Side-chain changes in a minibinder against a rhodanese domain-containing protein

An arginine projecting from a strand, close to a pair of phenylalanines, is the most distinctive residue of this site on a rhodanese domain-containing protein from Arcobacteraceae. The binder was a 74-residue minibinder with three helices and a long loop. All structures were computed, and every outcome came from comparing predicted interfaces rather than from measurement.

Target sequence: MRRNNLIYKLLFTLFLTFTSLLAQPDLSKANLYKADIDSHTAYKMQQEEGILIVDVRTKREYTYSHAKDSVNIPVFNEQFGQRVFNKNFVEQIDYALKGDMDKKVILICRTGSRTKFASNLLAYEGFSNVYNIKQGFAYDWSKTELPVEK

Starting binder sequence: QSLRERLRERRALSPEHREKLEAILAAAAAAENEPDNPPPGYDDDDDDGPPGSPMDISPAQHLRLLAAYVEENQ

Predicted complex (target, then binder):
Amino acid sequence: MRRNNLIYKLLFTLFLTFTSLLAQPDLSKANLYKADIDSHTAYKMQQEEGILIVDVRTKREYTYSHAKDSVNIPVFNEQFGQRVFNKNFVEQIDYALKGDMDKKVILICRTGSRTKFASNLLAYEGFSNVYNIKQGFAYDWSKTELPVEK
Amino acid sequence: QSLRERLRERRALSPEHREKLEAILAAAAAAENEPDNPPPGYDDDDDDGPPGSPMDISPAQHLRLLAAYVEENQ
Repeated sequence: MRRNNLIYKLLFTLFLTFTSLLAQPDLSKANLYKADIDSHTAYKMQQEEGILIVDVRTKREYTYSHAKDSVNIPVFNEQFGQRVFNKNFVEQIDYALKGDMDKKVILICRTGSRTKFASNLLAYEGFSNVYNIKQGFAYDWSKTELPVEK
Repeated sequence: QSLRERLRERRALSPEHREKLEAILAAAAAAENEPDNPPPGYDDDDDDGPPGSPMDISPAQHLRLLAAYVEENQ
């Protein structure tokens, strides 16, 4: 963190900038998790394989309406009107999967933005079979005939 | 074996984890000067959720949050 760290950070930044100009990274290809899926695929996996669907929206969002039989594990909580990362998120996912980091799990949020983050975070931590409902509850599940609960 | 030990073990022994770290850092660096587009559904007033501020995140916020998480949890 002192002068040596600054020099290393400057060299690292220069290297990344140079490679950025030569490689045009597609940010959509930063998907570290198993796959993006749609709601019908997720429902089939839930019904036929018993795969857990985790709704990572806030408690308020989940309570209003959610995919039937999903469980709520918020990736962000609301505190004083602000989005706050749930520091217990990984532990709560692990508990829901009964400590099996290779177990399949499906994540859903409102539009897919939070679950892309949450799914990448879990994949980074070593969960090997995380699936993301790409367009979430608002743009996918709730626009289908699939069941919902309140 | 505790969750902390399992996480450390998977991170330390996985070439895939190193690839994921490098991909995250490269994506964050590439997006440094990109416009911060609004989150999906920022202006959406559908009745598919309760009233209140949307909690969605932008693509730039996603990368910043993920890079920060990785940096804090190495």

At the outset, the binder's first helix lay against target Asp94, Met101 and Glu125, and its second against Leu32 and Tyr124. The loop ran past target Arg83, Arg110 and Arg114, and the third helix covered Phe117 and Leu121. Each design changed two binder residues in the incumbent, the best design so far.

The first design, Lys20Ala with Asp56Thr, scored below the starting binder. Binder Asp56 had formed salt bridges with target Arg110 and Arg114, whereas threonine kept only the backbone hydrogen bond to Arg83. Alanine at 20 still met target Leu32 but lost Ala123. Removing an acid from between arginines was a likely cost, although the changes were not separated.

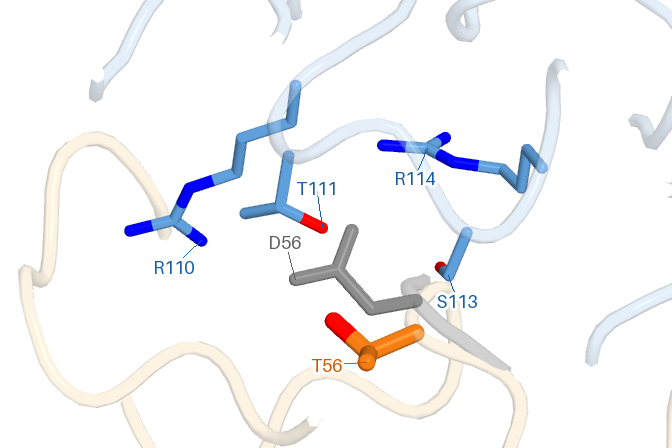
Asp56Thr is shown near target Arg110 and Arg114, with the old side chain gray, the new one orange and target residues blue. Each close-up shows one of several predicted models, with close polar atoms joined by dashes; the text counts only contacts that most of the models share.

Gln61Asp with Leu66Trp also scored below the start. Binder Asp61 gained a salt bridge to target Arg83, and Trp66 added Tyr124 to the leucine's contacts with Phe117, Asn120 and Leu121. However, binder His62 lost its hydrogen bond to target Asn120, and binder Val70 lost Tyr124. The bulky indole may have displaced its neighbors.

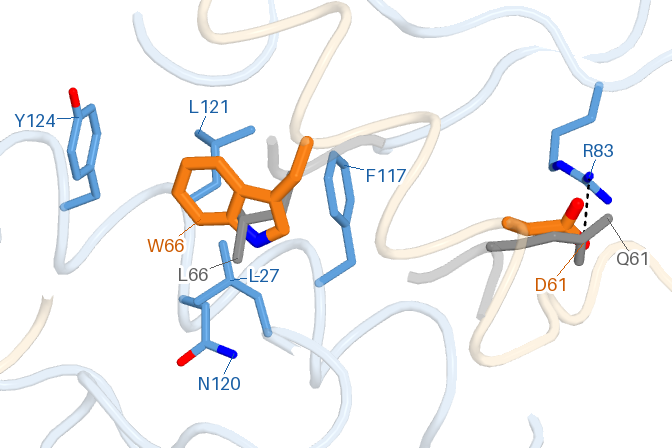
Leu66Trp and Gln61Asp are shown with target Arg83, Phe117, Asn120, Leu121 and Tyr124.

His62Glu with Leu65Tyr scored above the start and became the incumbent. Binder Tyr65 kept the leucine's contacts with target Phe76 and Phe117, and also lay against Arg83 and hydrogen-bonded to it. Glu62 gave up the histidine's contacts with target Phe117 and Asn120, sitting against Ser113 and Lys116. A ring with a polar tip plausibly suited a patch made of phenylalanines and an arginine.

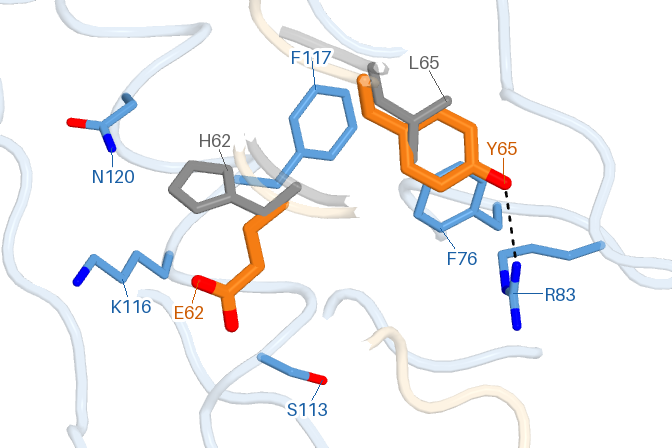
His62Glu and Leu65Tyr are shown with target Phe76, Arg83, Ser113, Lys116 and Phe117.

The next design, Pro50Gly with Tyr65Glu, scored below the new incumbent. Binder Pro50 had rested on target Arg60, Glu61 and Tyr64, where glycine held no lasting contact. Glu65 stayed beside target Phe76 and Phe117 but, despite its charge, lost Arg83. A looser loop and an acid against aromatic rings could each have contributed.

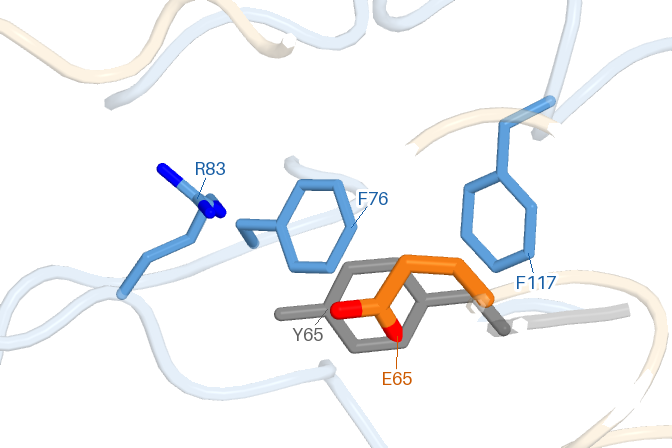
Tyr65Glu is shown with target Phe76, Arg83 and Phe117.

With Ile24Leu and Gly41Pro, the design scored above the incumbent and replaced it. Binder Leu24 met target Ala30 and Leu32 just as isoleucine had, and Pro41 only grazed Arg110. Nearby, binder Pro39 gained target Thr111, the Pro40 backbone bonded to Arg110, and Tyr42 hydrogen-bonded to Arg57, although some contacts elsewhere were lost. Proline may have stiffened the loop in a useful shape, but leucine's preference for helices could also have helped.

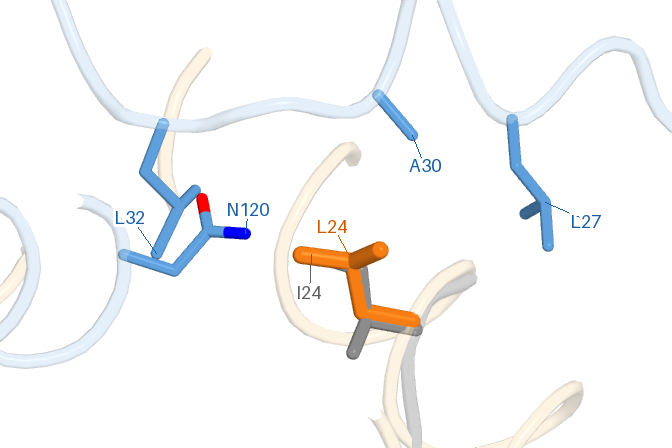
Ile24Leu is shown with target Leu27, Ala30 and Leu32.

His17Phe with Lys20Phe scored far below the incumbent. Binder Phe17 reached target Leu32, Ala123 and Tyr124, where histidine had only brushed Leu32, and Phe20 added Leu27 and Leu32 to the lysine's contact with Ala30. Meanwhile, binder Leu21 lost target Leu32 and binder Leu24 lost Ala30. The rings may have crowded out existing packing, though this scarcely explained the size of the drop.

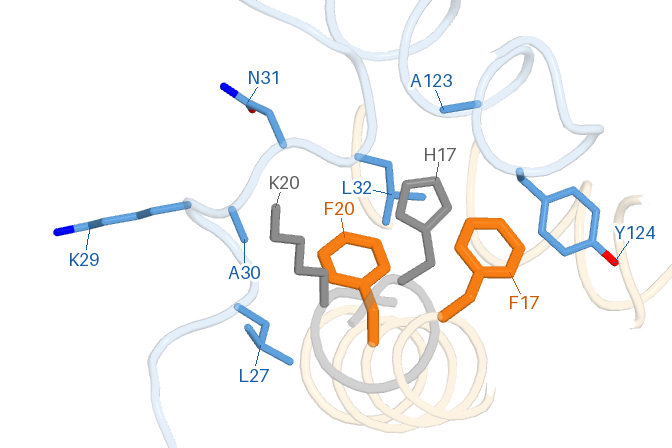
Lys20Phe and His17Phe are shown with target Leu27, Ala30, Leu32, Ala123 and Tyr124.

Pro54Ile with Tyr69Phe scored about level with the incumbent, which was retained. Binder Phe69 kept the contacts with target Phe85, Leu121, Tyr124 and Glu125, losing only the hydrogen bond to Glu125. Ile54 gave up the proline's contact with target Arg110. The ring at 69 appeared to matter more than its hydroxyl, although new loop hydrogen bonds may have offset a loss.

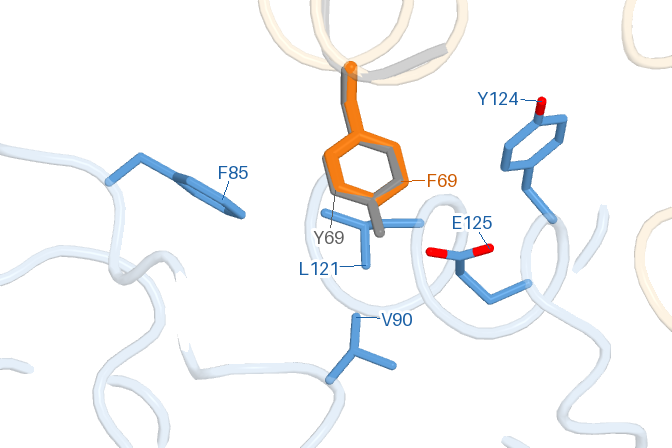
Tyr69Phe is shown with target Phe85, Leu121, Tyr124 and Glu125.

Leu7Ala with Ser53Asp likewise made little difference and was not kept. Alanine at 7 retained target Glu125 but lost Val90, which binder Leu3 picked up. Binder Asp53 made a backbone hydrogen bond to target Arg60, which serine had hardly reached. The first helix seemed able to accommodate a smaller residue at 7.

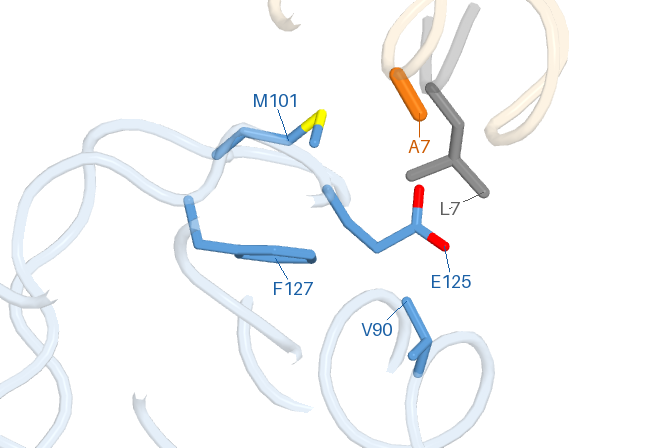
Leu7Ala is shown with target Val90, Met101 and Glu125.

The design carrying Leu3Gly and Arg10Lys scored below the incumbent. Binder Arg10 had lain against target Met101, formed a salt bridge with Asp102 and hydrogen-bonded to the Gly126 backbone. Lysine kept none of these, suggesting that charge could not replace the reach and bonding of a guanidinium group. Glycine at 3 also lost most of the leucine's contact with target Glu91 and Asp94, and may have weakened the helix.

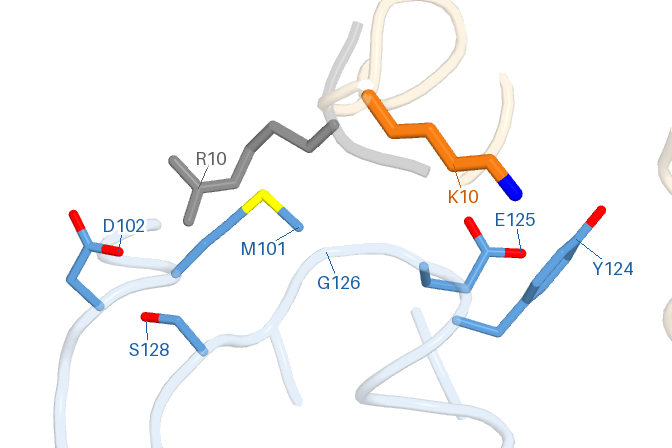
Arg10Lys is shown with target Met101, Asp102, Glu125 and Gly126.

Met55Tyr with Asp56Phe fell far below the incumbent. Binder Tyr55 gained a hydrogen bond to target Glu78 and contact with Arg114, but lost the methionine's packing and backbone bond at Arg83. Phe56 met target Ser113 and forfeited the salt bridges to Arg110 and Arg114. As with threonine, the positively charged patch was left without its acidic partner, a probable part of the loss.

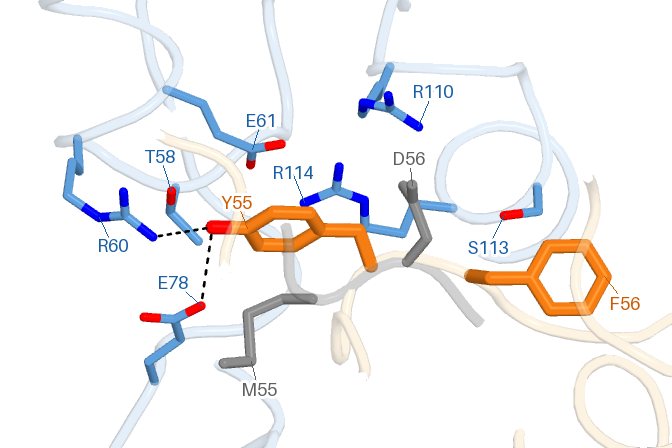
Met55Tyr and Asp56Phe are shown with target Thr58, Glu78, Arg110, Ser113 and Arg114.

Arg6Gln with Ile57Leu scored below the incumbent. Binder Leu57 preserved the isoleucine's contacts with target Phe76, Arg83, Ser113 and Arg114, and added Phe117. Gln6, shorter and neutral, lost the arginine's salt bridge to target Asp94 and its hydrogen bond to the Gly99 backbone. The contacts therefore pointed to position 6 as the likelier cause.

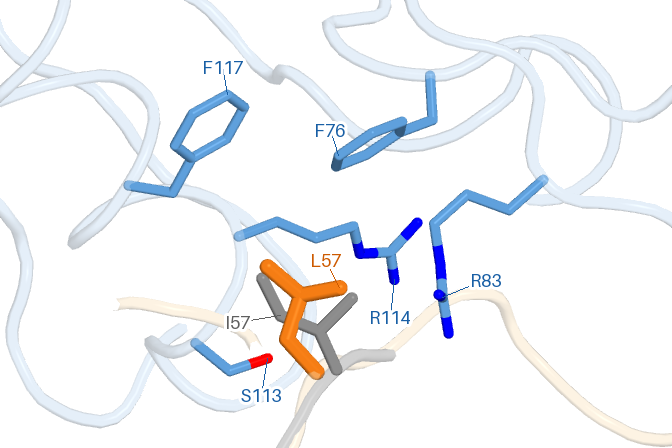
Ile57Leu is shown with target Phe76, Arg83, Ser113, Arg114 and Phe117.

Leu7Ile with Glu62Gln scored neither clearly above nor below the incumbent, which stood. Binder Gln62 remained against target Ser113 and Lys116 and added a hydrogen bond to the Ser113 backbone. Ile7, like alanine, ceded target Val90 to binder Leu3. A negative charge at 62 thus seemed dispensable, even beside a lysine.

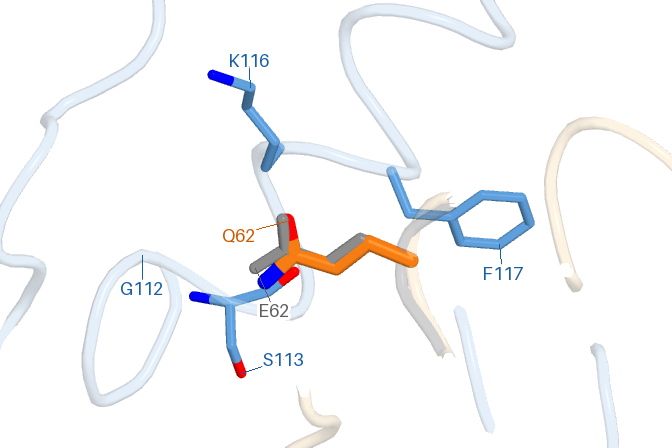
Glu62Gln is shown with target Ser113, Lys116 and Phe117.

Combining His17Trp with Tyr65Ser gave a design that scored below the incumbent. Binder Trp17 gained packing against target Leu32 and Tyr124, but Ser65 kept only Phe117, losing Phe76 and Arg83. Serine was presumably too short to place its hydroxyl where tyrosine had, although a ring at 17 had also accompanied the earlier decline.

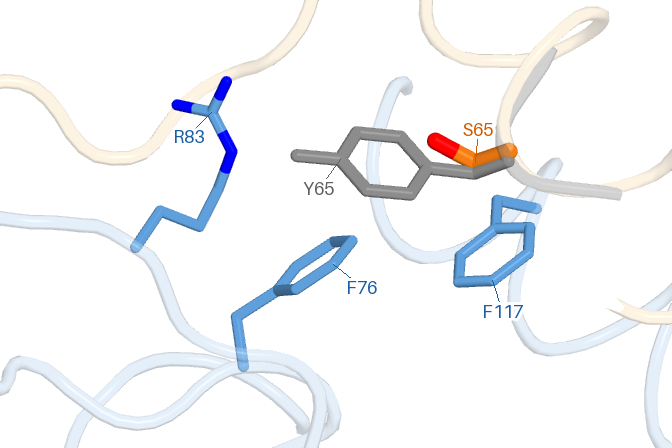
Tyr65Ser is shown with target Phe76, Arg83 and Phe117.

Pro51Lys with Leu66Glu scored far below the incumbent. The complex could not be placed reliably, so no new contacts could be assigned. Binder Leu66 had lain against target Phe117 and Asn120, while Pro51 had only skimmed Arg60. Forcing a charge onto a largely nonpolar surface was a plausible cause, though loss of the proline could have contributed.

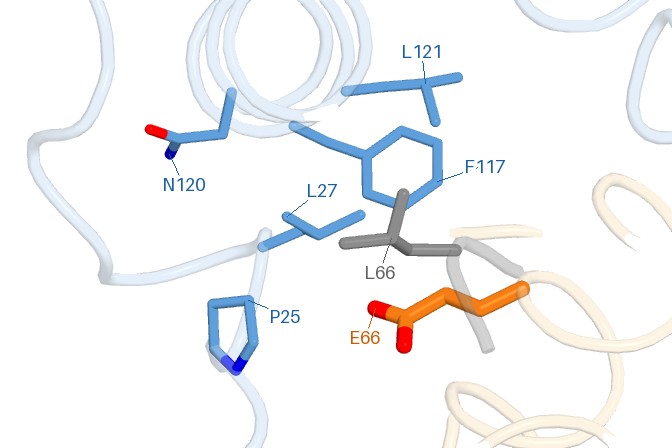
Leu66Glu is shown with target Phe117, Asn120 and Leu121.

Ala12Trp with Asp56Tyr also finished far below the incumbent. Neither residue at binder position 12 made a persistent target contact. Tyr56, like phenylalanine, kept the backbone bond to target Arg83 and met Ser113, but lost the salt bridges to Arg110 and Arg114. This strengthened the inference that the site favored an acid at 56, without excluding an indirect effect of the tryptophan.

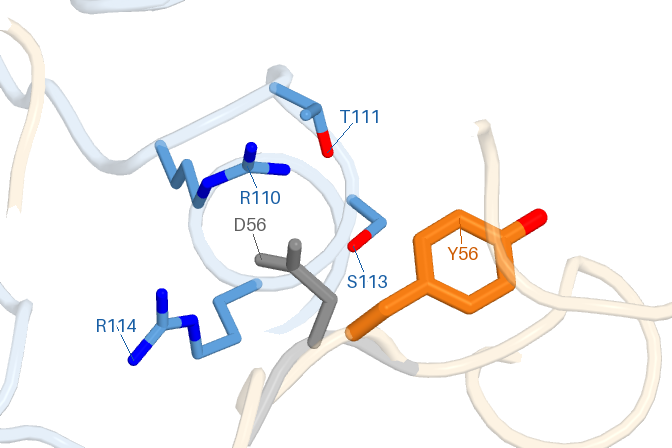
Asp56Tyr is shown with target Arg110, Ser113 and Arg114.

Leu3Met with Asp47Gln scored below the incumbent. Binder Met3 met target Glu91 and Asp94 as leucine had, and Gln47 moved from marginal contact with Tyr64 and Ser65 to Ser142. Target Met101 exchanged binder Arg6 for Leu7. These small shifts did not explain the outcome.

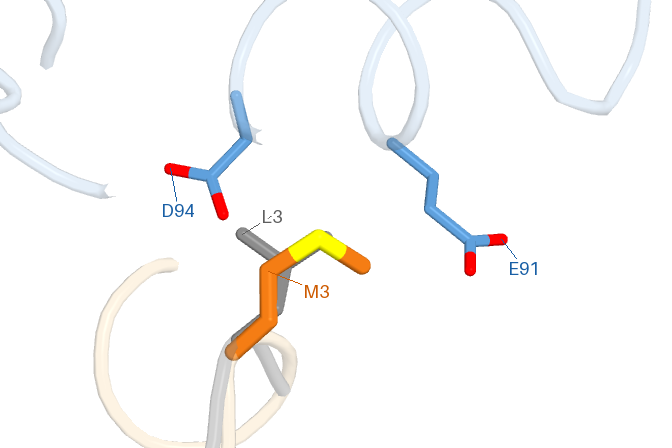
Leu3Met is shown with target Glu91 and Asp94.

Met55Asp with Ile57His scored below the incumbent. Binder Asp55 kept the backbone bond to target Arg83 but lost the methionine's packing against Thr58, Glu78 and Arg83. His57 retained target Phe76 and the backbone bond to Ser113, while losing Arg83 and Arg114. Binder Asp56, between them, lost its own backbone bond to Arg83. The polar replacements apparently seated this stretch of loop less well.

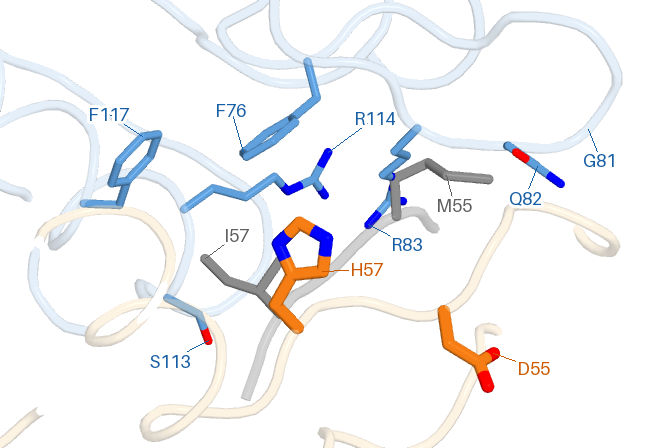
Ile57His and Met55Asp are shown with target Phe76, Arg83, Ser113 and Arg114.

The best design overall carried Ile24Leu, Gly41Pro, His62Glu and Leu65Tyr. It scored far above the start, and its interface was predicted with confidence.

Final binder sequence: QSLRERLRERRALSPEHREKLEALLAAAAAAENEPDNPPPPYDDDDDDGPPGSPMDISPAQELRYLAAYVEENQ

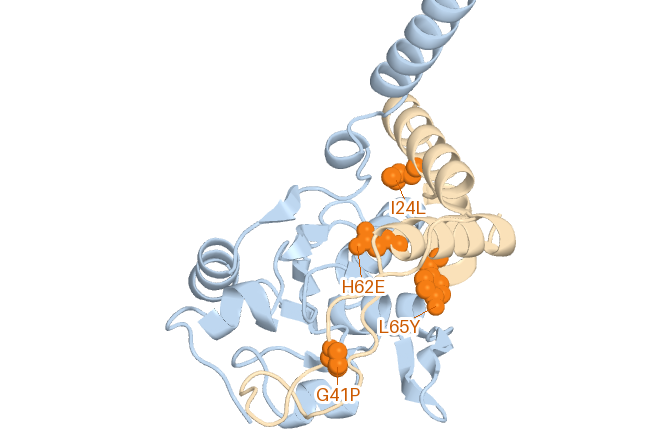
The final complex is shown with the target pale blue, the binder pale orange and the side chains that differ from the start as orange spheres.

Because changes came in pairs, the preferences at individual positions remained inferences. In the binder's loop, the predictions favored aspartate at 56 against target Arg110 and Arg114, flanked by nonpolar residues such as Met55 and Ile57, with prolines at 41 and 50. In the third helix, they favored tyrosine at 65 to span target Phe76, Phe117 and Arg83, leucine at 66 against Phe117, and an aromatic ring at 69 against Phe85, Leu121 and Tyr124. Arginines at binder positions 6 and 10 suited target Asp94 and Asp102, and leucines at 3 and 24 were part of the best design. Binder position 7 tolerated alanine or isoleucine, and 62 accepted glutamate or glutamine. The predictions argued against removing the acid at 56, shortening either arginine, placing acids at 55, 65 or 66, and adding bulky rings at 17, 20, 55, 56 or 66, even where those rings made new contacts.